Designing a minibinder against an ASCH domain protein

The target is an ASCH domain-containing protein from Cellulomonas sp. JZ18, possibly a single domain of the full protein. Its site combines a helix, a proline-rich loop and neighbouring strands, with exposed backbone and hydrophobic side chains among charged ones.

Target sequence: MWADYVAAHPGVAGDEYVVDRFGDSAALSDALLEVVLAGRKRATADLVAEFAARGEPLPRIGSHWVVCDGAGRPRLVLRSTDLRIATFGAVDERFAYDEGEDDRTLDSWRREHRRYWQRTCAARGAVWSEDDEIVLERFAVVWPPEHADG

Starting binder, 66 residues: MKTEVKVAYNLDGEEKELTVEIEDLDLKDYQVSAFPKETKNGEQQLPIFGQNKKDRSLRRYYLKLD

This is the structural model for those sequences.
Amino acid sequence: MWADYVAAHPGVAGDEYVVDRFGDSAALSDALLEVVLAGRKRATADLVAEFAARGEPLPRIGSHWVVCDGAGRPRLVLRSTDLRIATFGAVDERFAYDEGEDDRTLDSWRREHRRYWQRTCAARGAVWSEDDEIVLERFAVVWPPEHADG
Amino acid sequence: MKTEVKVAYNLDGEEKELTVEIEDLDLKDYQVSAFPKETKNGEQQLPIFGQNKKDRSLRRYYLKLD
Repeated sequence: MWADYVAAHPGVAGDEYVVDRFGDSAALSDALLEVVLAGRKRATADLVAEFAARGEPLPRIGSHWVVCDGAGRPRLVLRSTDLRIATFGAVDERFAYDEGEDDRTLDSWRREHRRYWQRTCAARGAVWSEDDEIVLERFAVVWPPEHADG
Repeated sequence: MKTEVKVAYNLDGEEKELTVEIEDLDLKDYQVSAFPKETKNGEQQLPIFGQNKKDRSLRRYYLKLD
């Protein structure tokens, strides 16, 4: 995956990248990957604290992510195109739509992300707060060529 | 000890760059990221995070955008 991407785009040689999956379960990872492949999902959100807890770097503009499916197999390379910080109540309908999950509404986004962050925070012994800062990331699919955005 | 760091961010569809001075941060041990944040009253802020490369702990700095 990464080596093939670099062969086609030599200018990214030596760039750092993260290998990870969406979500916190194999089933969720597969489901969210399908939404990306369908062309609907082009944004993702996670708590600033969750990056630190997972031992993962915070993203930077142009940072790469090799996304795995639920079986741990690499499927896509993404590149960060926009990064913002927001609290839960500041996330708007446009971001919920660009994240492309469920019915793409803000109500659904709030319900599912509240459930998700309550679960992930509890798993690490923390209590989720709506004042916790969220990394709001928009991305482009850059590899493989059959799924690339342009 | 002060260190000059260039940070890149996107605001309103434009890629921008800012040089900031950060105290007591060794770039060998930390990565630096910047993330625009809009407050309730529409004021733009620029949180800047120094993340330790080994333990992923965070240091946080704030700038107010123009």

The target's helix supplies V48, F51 and A52, and its loop runs from G55 to I61. Strand residues R79 to I85 and V135, together with E16 and E133, complete the site. Substitutions are always in the binder, and each mutant is built on the running best and compared with it. All structures and binding effects here are computed, and none is measured.

Mutant 1. If the binder takes on R56L, its engagement with the target will likely be impaired. R56, on the binder's sixth strand, lies along target G55, E56 and P57. With leucine the model finds no reliable placement for the binder, so contacts cannot explain the loss. The starting design stays.

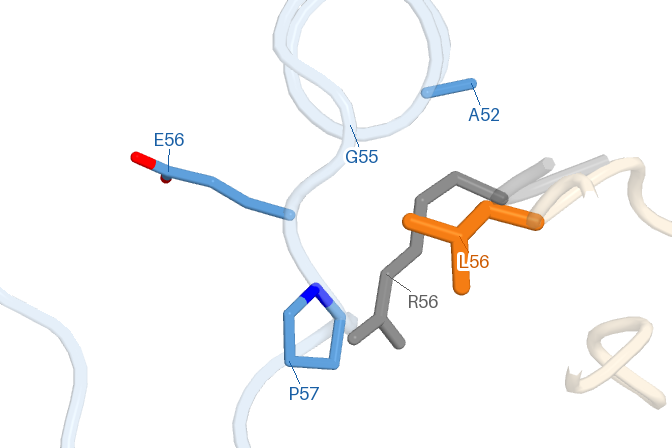
R56L beside target A52, G55, E56 and P57, with the old side chain gray, the new one orange and target residues blue. Only one of the repeated predictions is pictured each time, with dashes for its possible hydrogen bonds; the text counts only contacts that most of the models share.

Mutant 2. Per the model, Q51R appears to compromise binding. Q51, on the fifth strand, hydrogen bonds to the backbone of target E56 and L58 and touches P57. The mutant has no dependable pose, though one can suspect that arginine is too long for this spot. It is dropped.

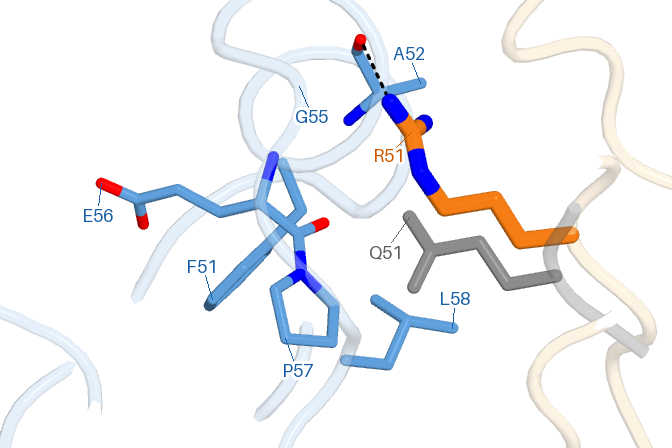
Q51R with target F51, A52 and G55 to L58.

Mutant 3. With Q31L, predicted binding holds steady. Q31, on the third strand, touches target P57 and hydrogen bonds to the L58 backbone. Leucine gives up that bond but rests against P57 and R60, while binder E15 and R56 add contacts. These changes may cancel out, and glutamine stays.

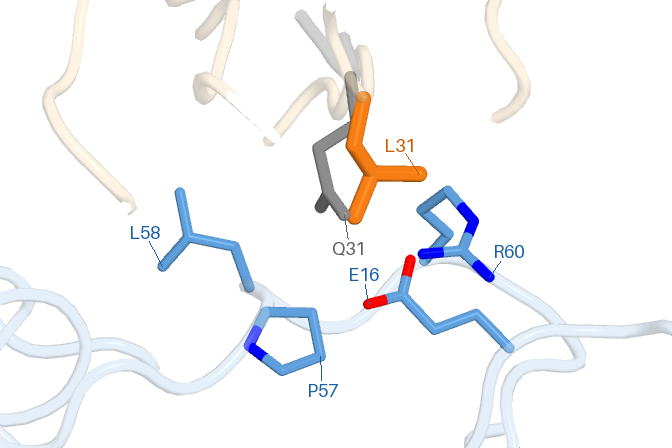
Q31L with target E16, P57, L58 and R60.

Mutant 4. With A8G/E15D/Q31D/R56G, the binder is expected to grip the target worse. Binder A8 and E15 only graze target I61, while Q31 and R56 flank P57. Glycines tend to destabilize strands, but with no credible pose and several substitutions, the cause is open. None is kept.

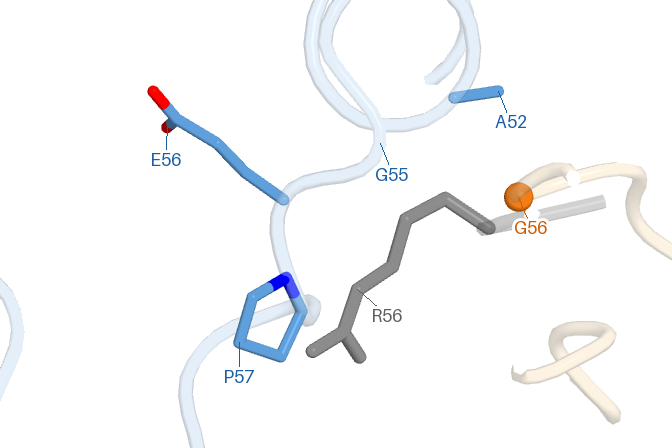
R56G with target A52, G55, E56 and P57.

Mutant 5. If the binder takes on N10T, its engagement will likely be preserved. N10, on the first strand, touches target I61 and hydrogen bonds to the T81 backbone. Threonine sits against D82 instead, which suggests that the bond is dispensable. The running best is unchanged.

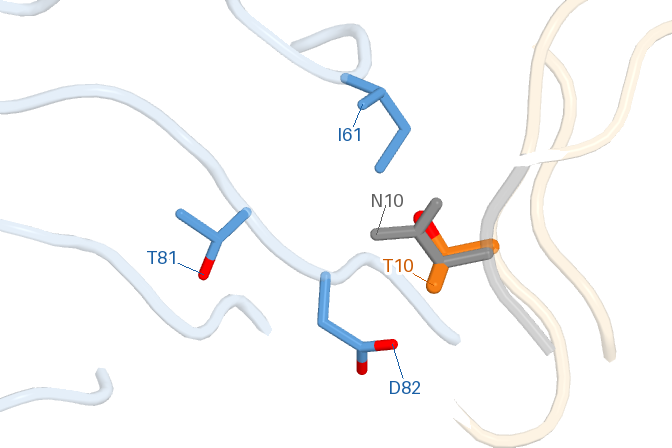
N10T with target I61, T81 and D82.

Mutant 6. In the model, L18K/Q31R/E43K/R56N appears to be neutral. Binder positions 18 and 43 make no lasting target contact. R31 keeps glutamine's contacts and adds a salt bridge to target E16, but also lies against the like-charged R60. N56 shifts toward target A52, and binder L58 loses touch with target L58. Gains and costs cannot be separated, and the set is dropped.

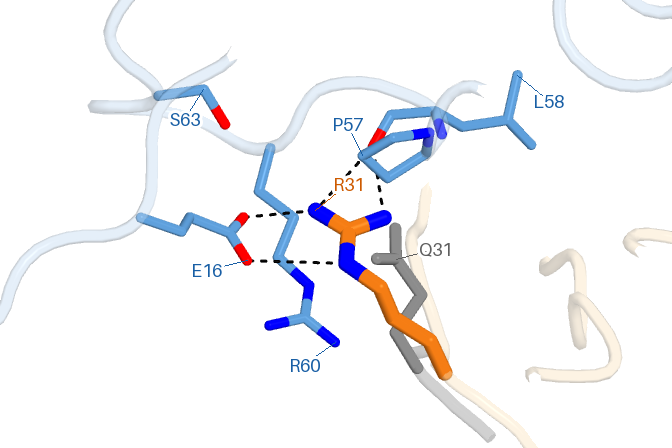
Q31R with target E16, P57, L58, R60 and S63.

Mutant 7. With L11M/F35K/F49H/R56Q, predicted binding drops steeply, and no trustworthy pose remains. Binder L11 only brushes target R84, and R56 lines the target loop. F35, in a binder loop, nestles among target L58, P59, L83, R84, I85 and V135, while F49 covers V48, L58 and I85. Polar replacements for these aromatics are the likeliest cause, although neither is tested alone. The set is rejected.

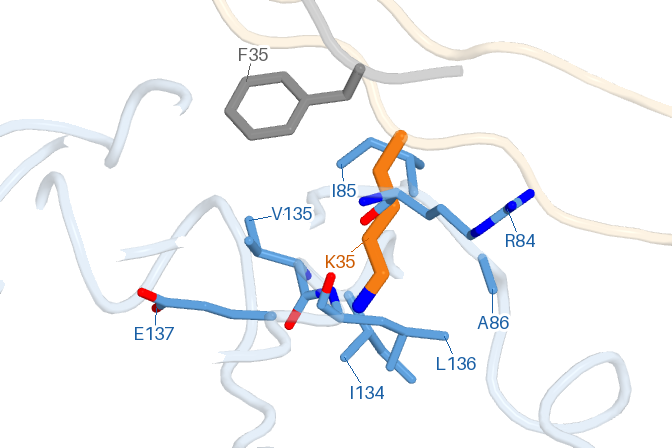
F35K, laid onto the earlier design's pose, with target R84 to A86 and I134 to E137.

Mutant 8. With L58M, the binder is expected to grip about as well. Its L58, on the sixth strand, meets the target's own L58. Methionine also reaches V48 and A52 of the target helix, yet the wider contact brings no clear benefit. Leucine stays.

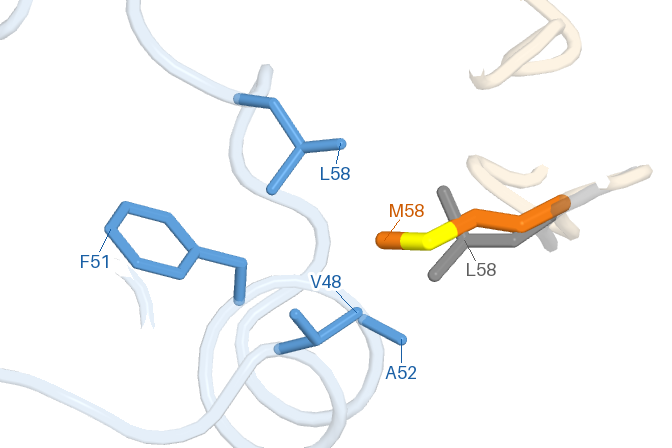
L58M with target V48, F51, A52 and L58.

Mutant 9. If the binder takes on P36V, its engagement will likely be enhanced. P36, on the fourth strand, makes a backbone hydrogen bond with target I85, but proline has no amide hydrogen to donate. Valine supplies one, extends the pairing to L83 and leans on R84. Binder A8 and E15 settle against target I61, and E15 forms a salt bridge with R79. Fuller strand pairing probably outweighs the contacts that binder N10, Q31 and K37 give up. This becomes the running best.

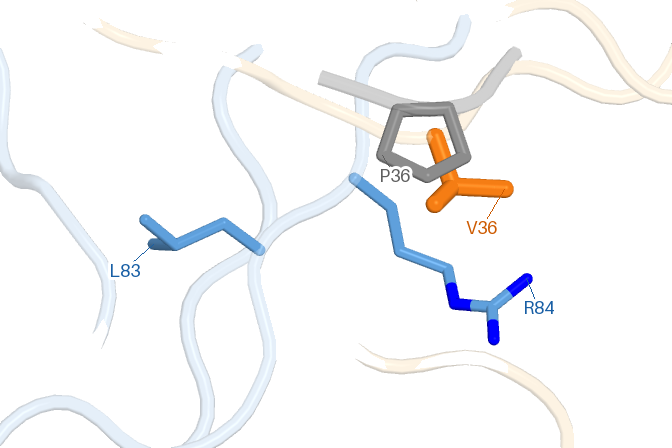
P36V with target L83 and R84.

Mutant 10. Per the model, S33Y appears to compromise binding. S33, on the third strand, hydrogen bonds to the backbone of target L58 and P59. Tyrosine loses these bonds and lies against L58 and R60. Despite gains at binder V32 and K37, A8 and E15 leave target I61. The position seems to suit a small polar side chain, and serine stays.

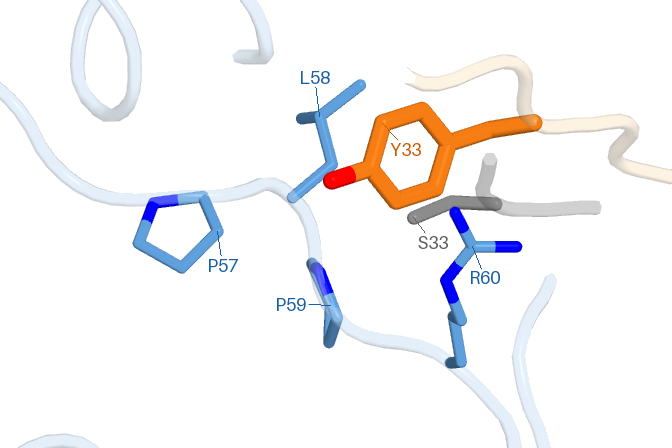
S33Y with target P57 to R60.

Mutant 11. With R56V, predicted binding holds steady. Valine trades arginine's contacts along target G55 to P57 for one with A52. Arginine is thus replaceable, although contacts do not show why valine is tolerated where leucine was not. The substitution is not kept.

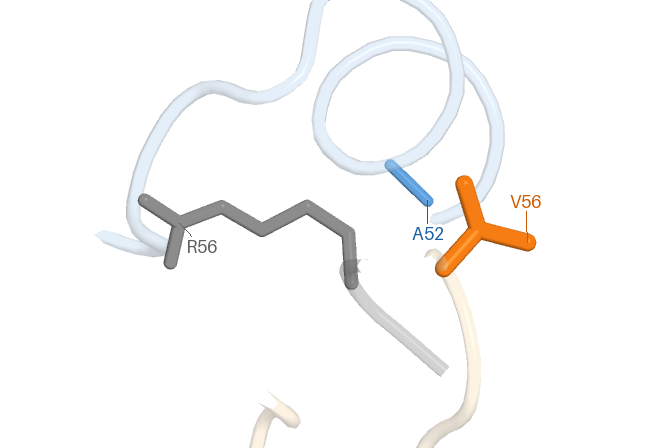
R56V with target A52, the old binder laid onto the new pose.

Mutant 12. With N10A, the binder is expected to grip better. In the running best, N10 hydrogen bonds to target T81 and R84 and touches D82. Alanine keeps only the D82 contact, so contacts alone do not explain the gain. Perhaps a smaller side chain fits more easily and spares the cost of stripping water from an amide. A10 is carried forward.

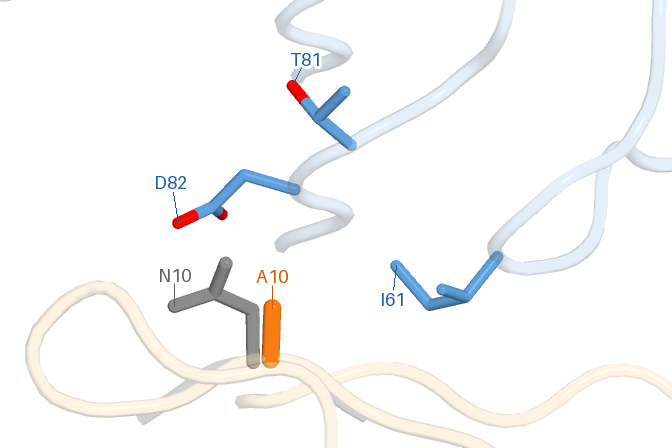
N10A with target I61, T81 and D82.

Mutant 13. If the binder takes on Y9L, its engagement will likely be preserved. Both side chains, on the first strand, merely skim target I61, so the interface probably asks little of this position. Tyrosine stays.

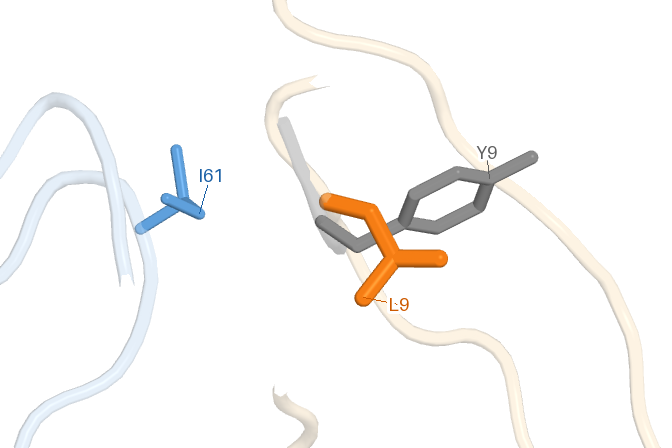
Y9L with target I61.

Mutant 14. In the model, R56N appears to boost binding. Arginine runs along target G55 to P57 and hydrogen bonds to the G55 backbone. Asparagine tucks against A52 and G55, and binder L58 now reaches A52 too, while Q51 eases off target L58. A compact polar residue may seat better where helix meets loop. N56 joins the running best; in mutant 6, the other substitutions or the earlier background may have hidden its benefit.

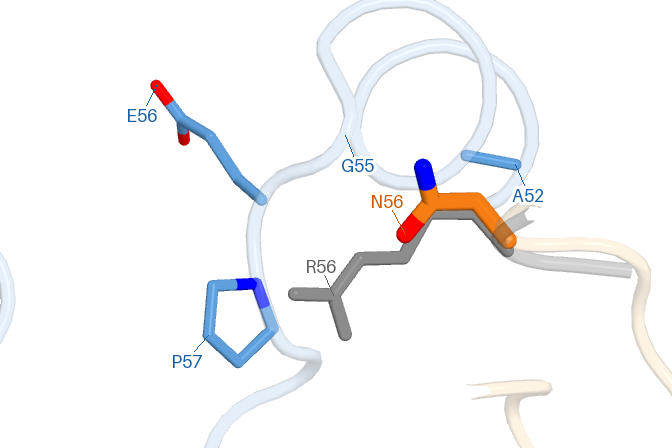
R56N with target A52, G55, E56 and P57.

Mutant 15. With V36D, predicted binding drops sharply. Aspartate retains valine's contacts with target L83 and R84, but loses the backbone bond to I85 and brings negative charge near D82. Binder K37 and P47 also leave target I85, and L58 leaves A52. Repulsion and aspartate's poor fit in strands plausibly loosen the pairing. Valine stays.

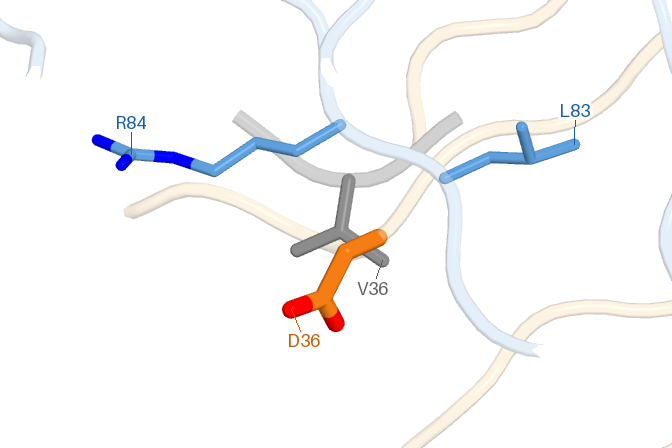
V36D with target L83 and R84.

Mutant 16. With A10I, the binder is expected to grip worse. Isoleucine keeps the contact with target D82 and adds I61, but binder E15 loses both I61 and its salt bridge to R79. The added bulk seems to displace a useful neighbour, so alanine stays.

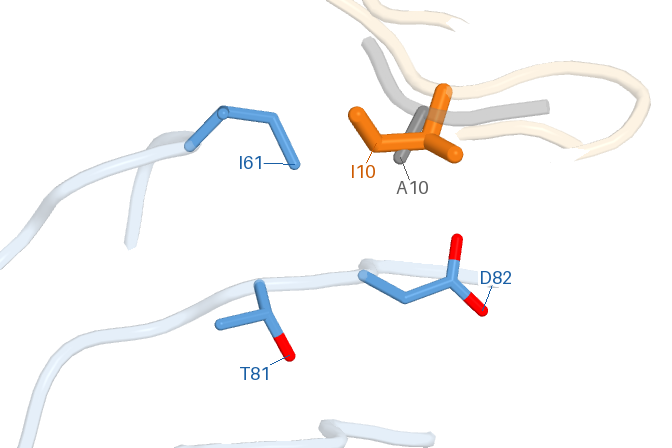
A10I with target I61, T81 and D82.

Mutant 17. If the binder takes on L58R, its engagement will likely be severely impaired. Arginine keeps leucine's contact with target A52, touches target L58 and hydrogen bonds to the V48 backbone. However, binder F49 leaves V48, P47 leaves I85, and Q51 loses its bond to target L58. Since methionine was tolerated, a long, charged side chain in a hydrophobic patch is the probable trouble. Leucine stays.

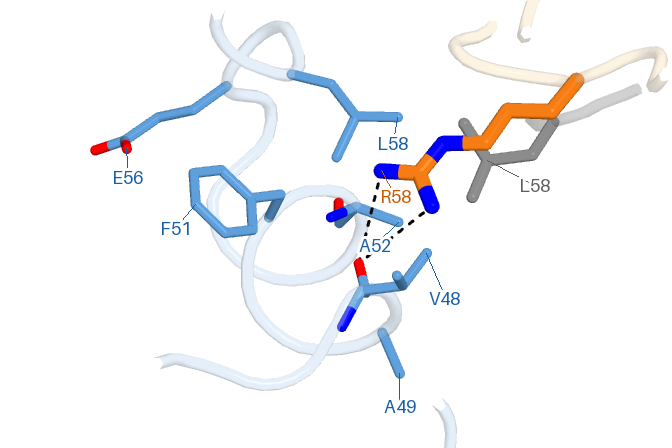
L58R with target V48, A49, F51, A52, E56 and L58.

Mutant 18. Per the model, Q51I appears to be neutral. Isoleucine exchanges glutamine's hydrogen bonds to the target loop for hydrophobic contact with F51, A52 and L58. Binder A10 and Q31 gain contacts, while F49, N56 and L58 lose some. The position apparently accepts either kind of interaction, though it did not accept arginine. Glutamine stays.

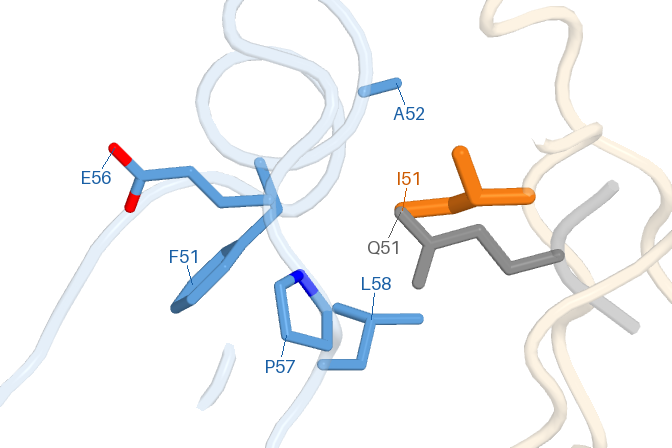
Q51I with target F51, A52, E56, P57 and L58.

Mutant 19. With A8K/I22L/Q31R/D66N, predicted binding rises. K8 touches target I61 as alanine did, and binder positions 22 and 66 stay clear of the target. Where Q31 only grazed the loop, R31 lies against target P57 and R60, hydrogen bonds to the L58 backbone and forms a salt bridge with E16. Binder A10, V32 and F35 also gain contacts. R31 is a tempting explanation despite its like-charged neighbour, but it is never tested alone and also featured in the neutral mutant 6. The whole set is kept.

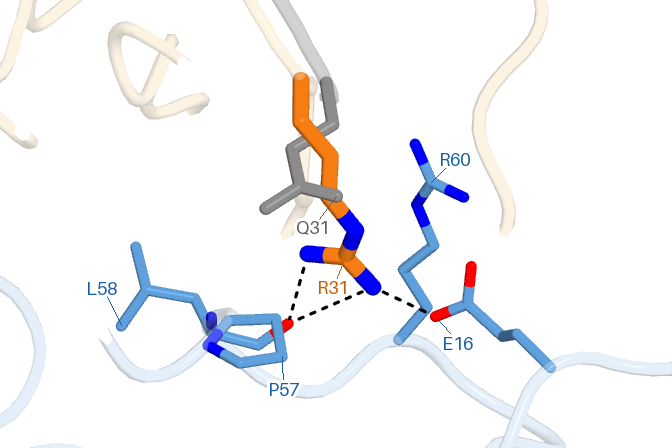
Q31R with target E16, P57, L58 and R60.

The best design overall is mutant 19, which carries A8K/N10A/I22L/Q31R/P36V/R56N/D66N relative to the start. It is predicted to bind far better, with a confidently modelled interface.

Final sequence: MKTEVKVKYALDGEEKELTVELEDLDLKDYRVSAFVKETKNGEQQLPIFGQNKKDNSLRRYYLKLN

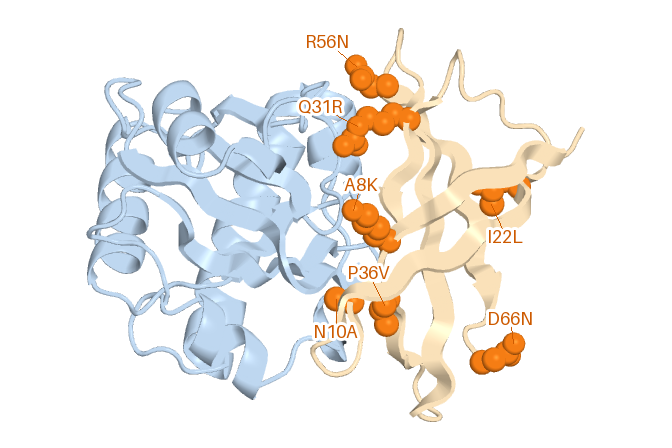
The final complex, with the target pale blue, the binder pale orange and side chains that differ from the start as orange spheres.

What does this target want? The predictions favor a hydrophobic centre, with binder F35 and F49 covering target L58, I85 and their neighbours, and leucine or methionine at binder position 58. Beside it, they favor a strand-friendly residue such as valine at position 36, whose backbone can pair with target L83 and I85.

Around that centre, they favor serine at binder position 33, glutamine or isoleucine at 51, asparagine at 56 and alanine at 10. Binder E15, R31 and R60 form modelled salt bridges with target R79, E16 and E133 respectively, though their individual worth is untested.

The predictions discourage proline or aspartate at binder position 36, arginine at 51 or 58, leucine at 56, bulk at 10 or 33 and, less certainly, polar replacements for F35 and F49. They favor judging each new contact together with what its neighbours lose.